The binder covered a mostly helical surface of a DUF2267 domain-containing protein from Corynebacterium. Two separate stretches of the target chain formed this surface, which mixed nonpolar side chains with several lysines and an arginine.

Target sequence: MGQFVDSLTGAHRQAAADDLAAFVEVTVEGQSGLSGKLVKGAYAAAKKVDSSITSKAADRLLPDIAQELEPYWEQYQGSGEGSFGDFLGQHRQEVAEKVLATADKKAESVNNQALQKVYKPVRGKVASIVEDNVGGLGDVLEKHV

Starting binder, a 73-residue minibinder with three helices: DDDEELEKVFKELKDELRELLRDQRKRLREKFEDDEEAREELDEVFDFFEDQLDDPDGFWAAALFLIFHHFFQ

Co-folded model of the target and the binder:
Amino acid sequence: MGQFVDSLTGAHRQAAADDLAAFVEVTVEGQSGLSGKLVKGAYAAAKKVDSSITSKAADRLLPDIAQELEPYWEQYQGSGEGSFGDFLGQHRQEVAEKVLATADKKAESVNNQALQKVYKPVRGKVASIVEDNVGGLGDVLEKHV
Amino acid sequence: DDDEELEKVFKELKDELRELLRDQRKRLREKFEDDEEAREELDEVFDFFEDQLDDPDGFWAAALFLIFHHFFQ
């Protein structure tokens, strides 16, 4: 049962990571209100430090995201839904938790108490954004499977 | 709820997070010691995030940057 993971981590990995990075940019640009201005500012600042930071992050996270979402891909295959994005959209909160699972693991190993304390509320903000955008995420990933 | 939690963290930890930002700026400036343009761009980035630490509404963006940079450097 590795078709989804095998495609996204094998021959299609680079294309999928590039599309995931592009999806992140579109998602950031679509944010509104005060939170949107702050996310856009943080994104723009991070890219000034390293113009490839989003592509690097997408490439590093993609194998773990694919692994976490493979059970949803299997359920989607039997579901009759028209797209993986629509299927993931029916499970928004659960999917967001799975997408953030790798970041949670990295946070457990952080050797800095301030970052450990600030991680949880920052994670909450990111999780809300992921929940709102699981449809687009699913469509991006399906494109490369 | 997340906003309430962020406000508590802001009051408790902003000085520690500022120290982390300043440490990261120092390390990156040393990496680009001979590149004045890169050092100026770094200063703009870190000035932006230090300003966010002084603002309860912007604090989480600075924290997100520190977390992200820590995870992917």

At the start, binder helix 1 lay along target residues 112 to 125, helix 2 lay along residues 38 to 49, and helix 3 reached both stretches. Every structure and outcome described here was computed rather than measured. Each mutant was made from the best design so far, called the template, and compared with it. Edits always refer to the binder.

## Mutant 1: L13V/D57E

Following L13V/D57E, the binder was predicted to hold the target more tightly. On helix 1, the smaller valine kept leucine's contacts with target A114 and K117, and nearby binder V9 now reached K117 too. In the loop before helix 3, D57 had rested against target L34, whereas the longer glutamate only grazed L34 and L38. These small shifts did not clearly explain the gain. Both edits were carried forward.

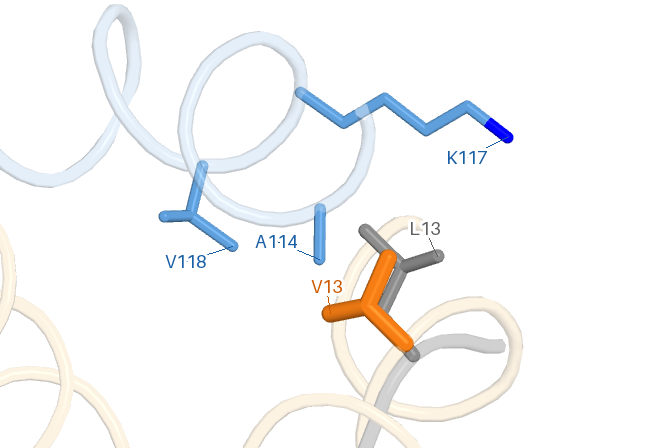
L13V beside target A114, K117 and V118, with the old side chain in gray, the new one in orange and target residues in blue. Each close-up shows one of several predicted models, with close polar atoms joined by dashes; some don't hold up in repeat predictions, and the text doesn't count them.

## Mutant 2: L6A/E12F/W60F

L6A/E12F/W60F was a large downgrade to predicted binding. On helix 1, L6 had touched target P121, and E12 had brushed target K117. On helix 3, W60 had spanned target S35, L38, V39 and K125, bridging both stretches. The mutant could not be placed reliably on the target, so its new contacts were unknown. Shrinking two nonpolar side chains at once may have left too little surface to hold it.

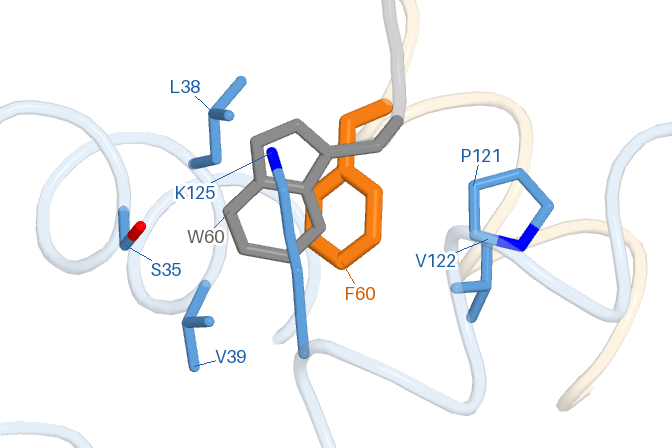
W60F with target S35, L38, V39, P121, V122 and K125.

## Mutant 3: L17I/F48Q/L64K

The L17I/F48Q/L64K variant bound far worse in the prediction. L17 on helix 1 had met target A114, F48 on helix 2 had covered target G41, and L64 on helix 3 had sat against target V122. No dependable complex emerged. Glutamine and lysine both put polar groups where nonpolar ones had been, and the cost of stripping water from them was a plausible cause.

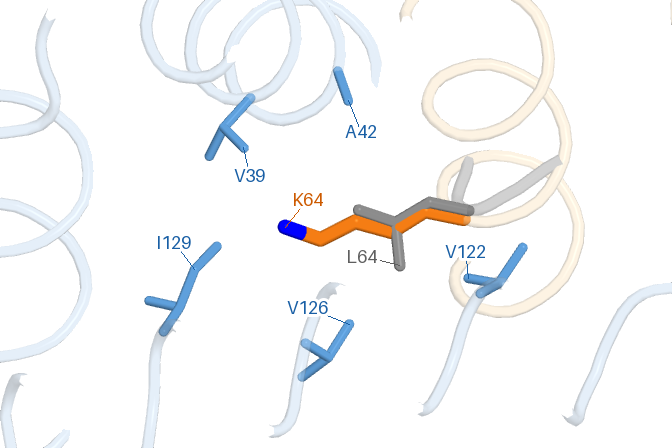
L64K, laid onto the template's pose, with target V39, A42, V122, V126 and I129.

## Mutant 4: V13N/I67L

Set against the template, V13N/I67L was predicted to be a roughly equivalent binder. Asparagine kept valine's contacts with target A114 and K117, although binder V9 lost K117. On helix 3, leucine retained isoleucine's contacts with target Y119 and V122 and added L115. Position 13 seemed to tolerate a polar group and position 67 a different nonpolar shape, unless the effects cancelled. Neither edit was kept.

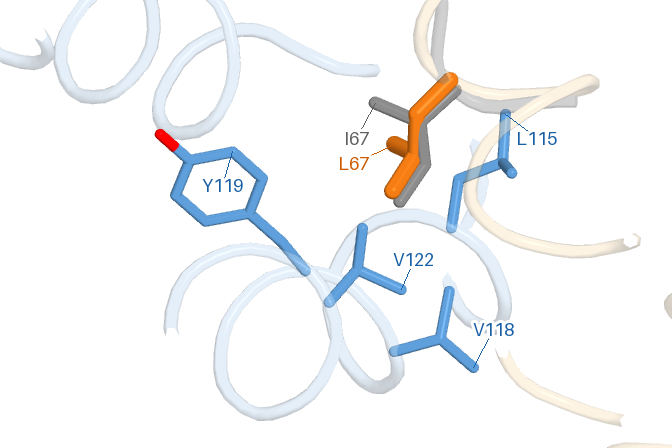
I67L among target L115, V118, Y119 and V122.

## Mutant 5: E5Q/F48M

Following E5Q/F48M, the binder was expected to bind less tightly. E5 on helix 1 had only skimmed target K120 and P121, while F48 had lain over target G41. Neither replacement held a consistent contact. Glycine leaves backbone exposed, which a flat ring may cover better than flexible methionine. Binder L64 gained target V39, and binder F72 gained a backbone hydrogen bond to target R60, but these did not make up the loss.

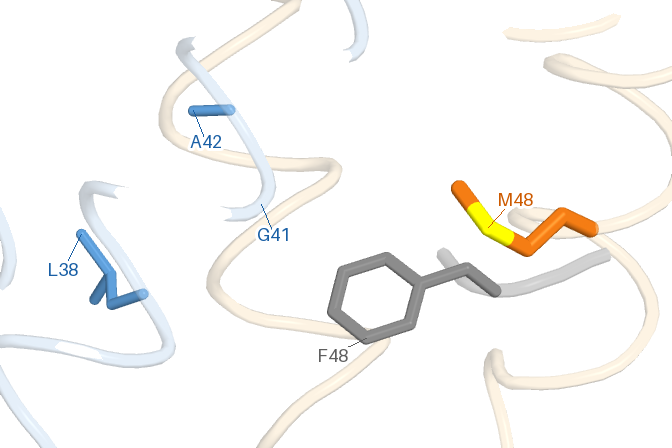
F48M near target L38, G41 and A42.

## Mutant 6: D3E/I67R

D3E/I67R amounted to a severe downgrade in modelled binding. D3 on helix 1 had formed a salt bridge with target K125, and I67 had nestled against target Y119 and V122. The mutant's position on the target was uncertain. Glutamate preserved the charge at position 3, so suspicion fell mainly on arginine, which brought a bulky charged group to a nonpolar site that had accepted leucine.

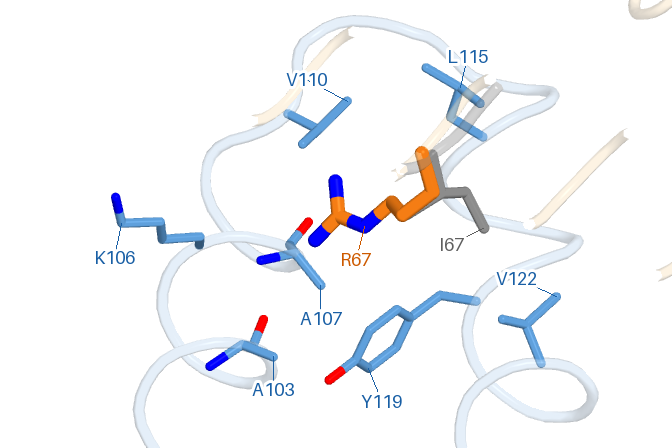
I67R with target A103, K106, A107, V110, L115, Y119 and V122.

## Mutant 7: E5N/L64H/L66A

The E5N/L64H/L66A variant probably bound far worse, going by the prediction. E5 had made only glancing contact with target K120 and P121, as had helix 3 residue L66 with target L115, while L64 had rested on target V122. No trustworthy arrangement was found. Histidine's polar ring may have suited that valine poorly, and trimming L66 could also have loosened the binder's own fold.

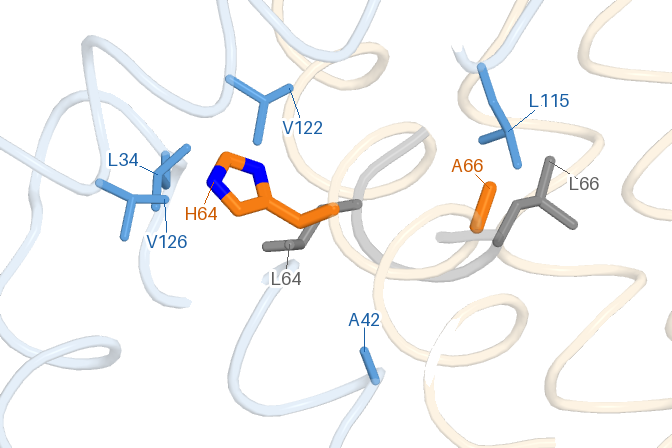
L64H and L66A with target L34, A42, L115, V122 and V126.

## Mutant 8: A61S/F71Y

Compared with the template, A61S/F71Y was a weaker binder in the model. On helix 3, serine kept alanine's contact with target L38. F71 had sat among target A103, K106, A107, V110 and Y119, but tyrosine retained only K106. Binder F48 also lost target G41. Tyrosine's hydroxyl needs both room and a hydrogen-bond partner, and this largely nonpolar pocket may have offered neither.

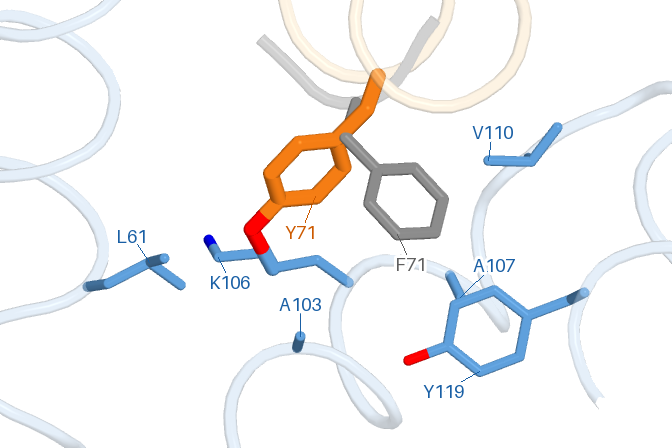
F71Y with target L61, A103, K106, A107, V110 and Y119.

## Mutant 9: W60V/A61K/Q73N

Following W60V/A61K/Q73N, predicted binding fell sharply. W60 had reached target S35, L38, V39 and K125, and A61 had touched L38. The terminal Q73 had no consistent partner. The mutant had no credible docked position. Valine was probably too short to replace tryptophan's broad ring, and lysine added a charge beside a nonpolar patch.

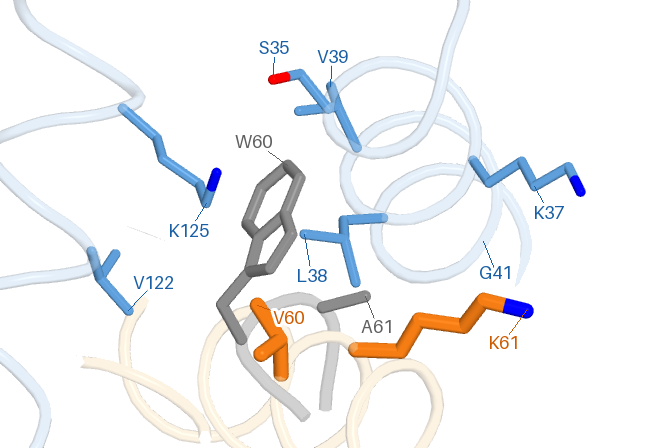
W60V and A61K with target S35, K37, L38, V39, G41, V122 and K125.

## Mutant 10: E41A/W60V

E41A/W60V counted as a major downgrade to computed binding. Alanine removed the charge that had paired E41, on helix 2, with target K48. Valine again removed the ring that had bridged target L38 and K125. The resulting complex was too uncertain to interpret. Either loss could have mattered, although tryptophan had now been replaced in several mutants that fared badly.

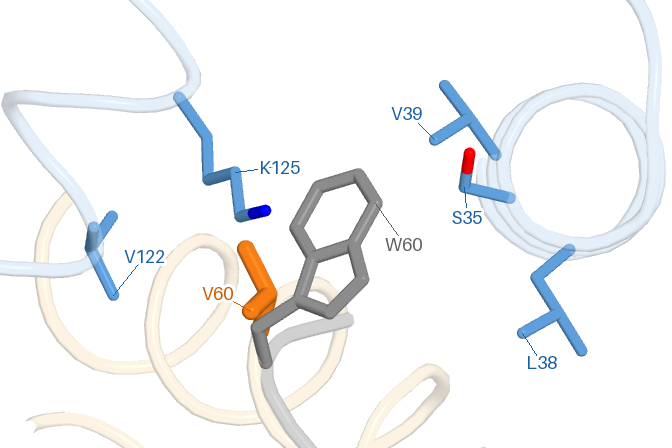
W60V with target S35, L38, V39, V122 and K125.

## Mutant 11: E5L/V9E/F72Q

The E5L/V9E/F72Q variant bound much worse, according to the model. E5 had been marginal to the interface, but V9 on helix 1 had contacted target K117 and V118. F72, at the end of helix 3, had lain against target I53, A57, R60 and L61. The prediction did not settle on a reliable complex. Making both of these nonpolar side chains polar probably weakened two separate parts of the interface.

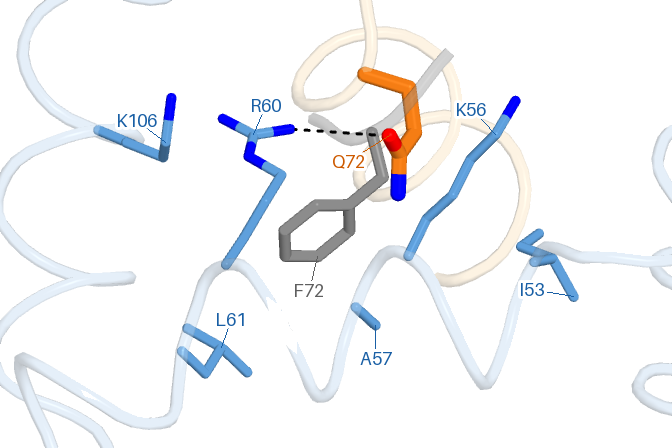
F72Q with target I53, K56, A57, R60, L61 and K106.

## Mutant 12: D2F/A61I

Set against the template, D2F/A61I was predicted to be a stronger binder. At the start of helix 1, D2 had hardly reached target P121 and G124, whereas phenylalanine settled against G124. Isoleucine extended position 61 from target L38 to V39 and A42 as well, plausibly filling space that alanine had left open.

Binder L6 gained target K125, F48 gained target A42, and L64 gained target V126. Binder L28 lost target V49, and W60 lost target S35. Both edits entered the template.

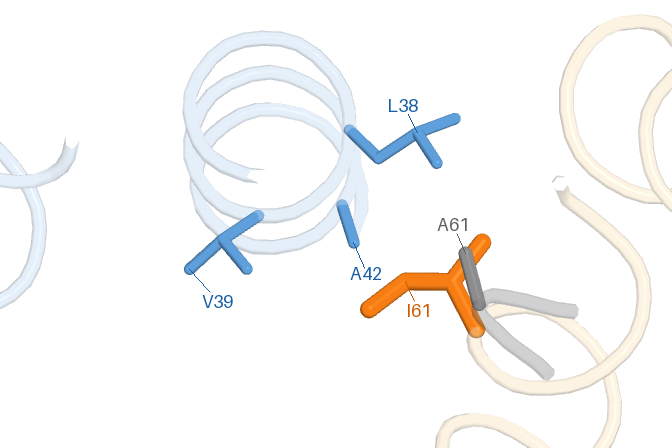
A61I beside target L38, V39 and A42.

## Mutant 13: F49M/L64K

Following F49M/L64K, the binder was expected to bind far less tightly. F49 on helix 2 had covered target A42 and A45, and L64 had lain against target V122 and V126. The mutant could not be positioned with any certainty. As in mutants 3 and 7, a polar side chain facing valine was a likely problem, though losing the F49 ring may have contributed.

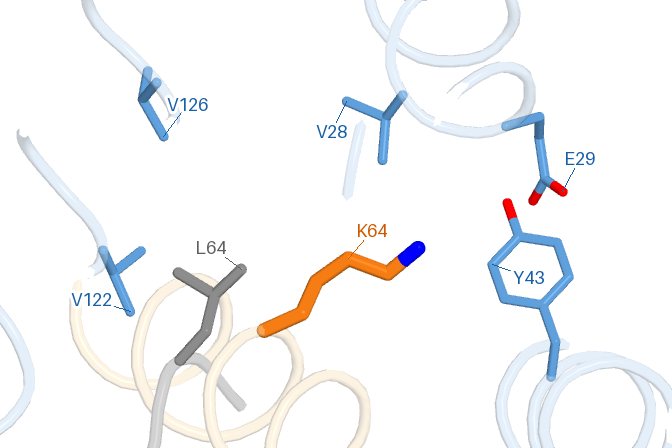
L64K with target V28, E29, Y43, V122 and V126.

## Mutant 14: L17W/F59H

L17W/F59H was a steep downgrade in the binding prediction. L17 had touched target A114, and F59 on helix 3 had touched target V118. No reliable model showed where the replacements went. Tryptophan may have crowded the space beside the alanine, while histidine offered the valine a smaller, more polar partner.

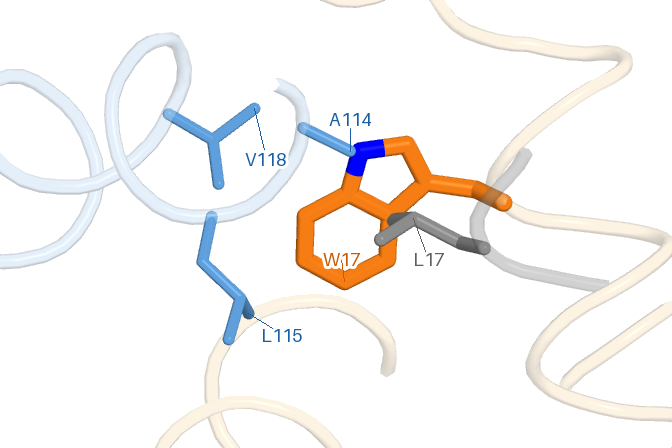
L17W near target A114, L115 and V118.

## Mutant 15: F2D/F68L

The F2D/F68L variant bound about equally, as far as the prediction could tell. Restoring aspartate gave up the contact with target G124. On helix 3, F68 had met target I53 and A57, but leucine found no regular partner. Neither ring seemed essential here, which hinted that A61I had mattered more in mutant 12 without isolating its effect. The template stayed unchanged.

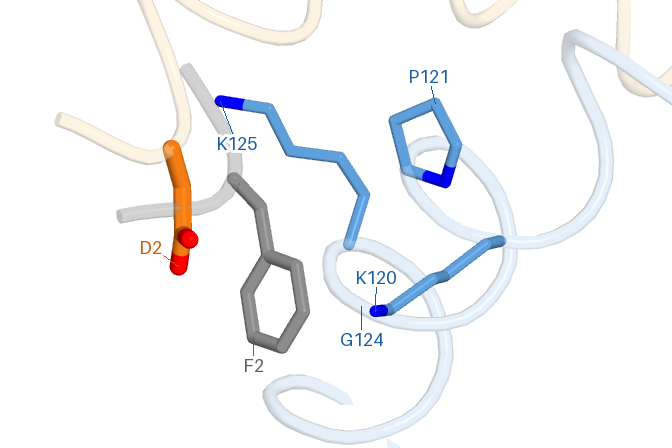
F2D near target K120, P121, G124 and K125.

## Mutant 16: E41A/H69I/F71M

Relative to the template, E41A/H69I/F71M was predicted to be a far stronger binder. E41 had no persistent contact in this template, whereas alanine rested against target K48. Position 69 on helix 3 had no stable target partner before or after. Methionine kept phenylalanine's contacts with target A103, K106, A107 and Y119, and its flexible, nonpolar chain may have fitted that pocket more easily.

Binder F32, E44 and V45 gained target V49, A45 and A46, respectively. Binder L6, L17 and V45 lost target K125, A114 and K48, respectively. The contacts did not explain so large a gain, and no edit could be singled out. All three were carried forward. The presence of E41A here also pointed toward W60V as the trouble in mutant 10.

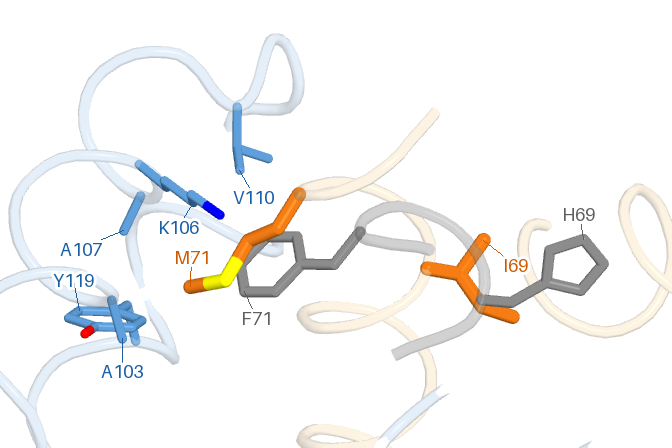
F71M and H69I with target A103, K106, A107, V110 and Y119.

## Mutant 17: L20E/W60F

Following L20E/W60F, modelled binding was much weaker. On helix 1, glutamate traded leucine's contact with target L115 for a hydrogen bond to target N112. Phenylalanine kept tryptophan's contacts with target L34 and K125 but met V122 in place of I129.

Binder E12 and E44 formed salt bridges with target K117 and K48, and binder V45 reached target V49. Meanwhile, binder V13, F32 and A41 lost their contacts with target A114, V49 and K48. The new polar pairings, which must compete with water, apparently did not repay the lost nonpolar contact.

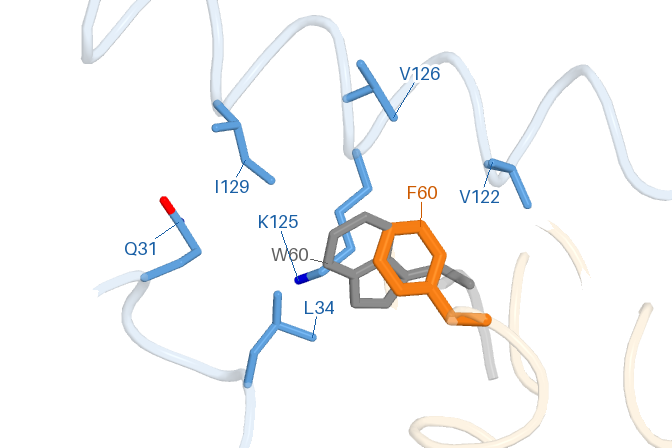
W60F with target Q31, L34, V122, K125, V126 and I129.

## Mutant 18: L42I/V45I/G58N

L42I/V45I/G58N was a downgrade to expected binding. On helix 2, I42 still touched target V49, and I45 still touched target A45 and A46. In the loop, G58 had just grazed target L34, whereas asparagine leaned on it and hydrogen-bonded to the backbone of target G33. However, binder E57 lost G33 and W60 lost L34. Replacing a flexible glycine may have shifted the loop at its neighbours' expense.

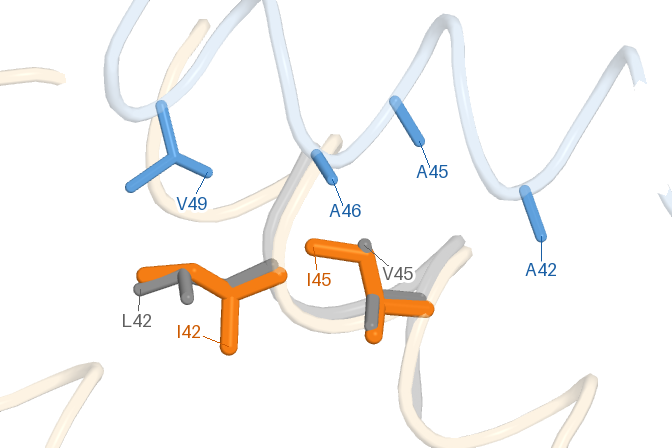
V45I and L42I with target A42, A45, A46 and V49.

## What the target wanted

The best design was mutant 16, which carried D2F/L13V/E41A/D57E/A61I/H69I/F71M and was predicted to bind far better than the starting binder.

Final sequence: DFDEELEKVFKEVKDELRELLRDQRKRLREKFEDDEEAREALDEVFDFFEDQLDDPEGFWIAALFLIFIHMFQ

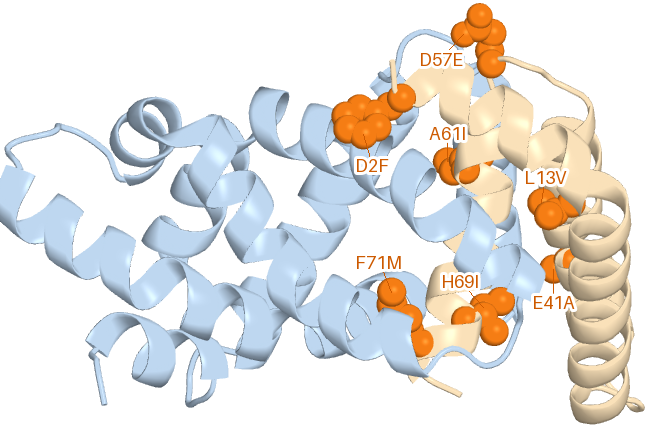
The whole final complex, with the target in pale blue, the binder in pale orange and side chains that differ from the start as orange spheres.

Because edits always came in groups, the preferences at single positions remained inferences. The predictions favored a nonpolar face on binder helix 3. Tryptophan at position 60 lay against target L34, K125 and I129, with isoleucine at 61 beside it. Leucine at 64 faced target V122 and V126, and isoleucine or leucine at 67 faced target L115, Y119 and V122. Methionine at 71 occupied the pocket around target A103, A107 and Y119, and phenylalanine at 72 met target R60 and L61. Nonpolar support came from binder V9 and L20 on helix 1 and from F48 on helix 2, while positions 2, 13 and 68 appeared more forgiving.

The predictions disfavored mutants with a smaller side chain at position 60, polar or charged groups at 64 and 67, or tyrosine at 71. They favored keeping the nonpolar contacts intact over exchanging them for hydrogen bonds or salt bridges.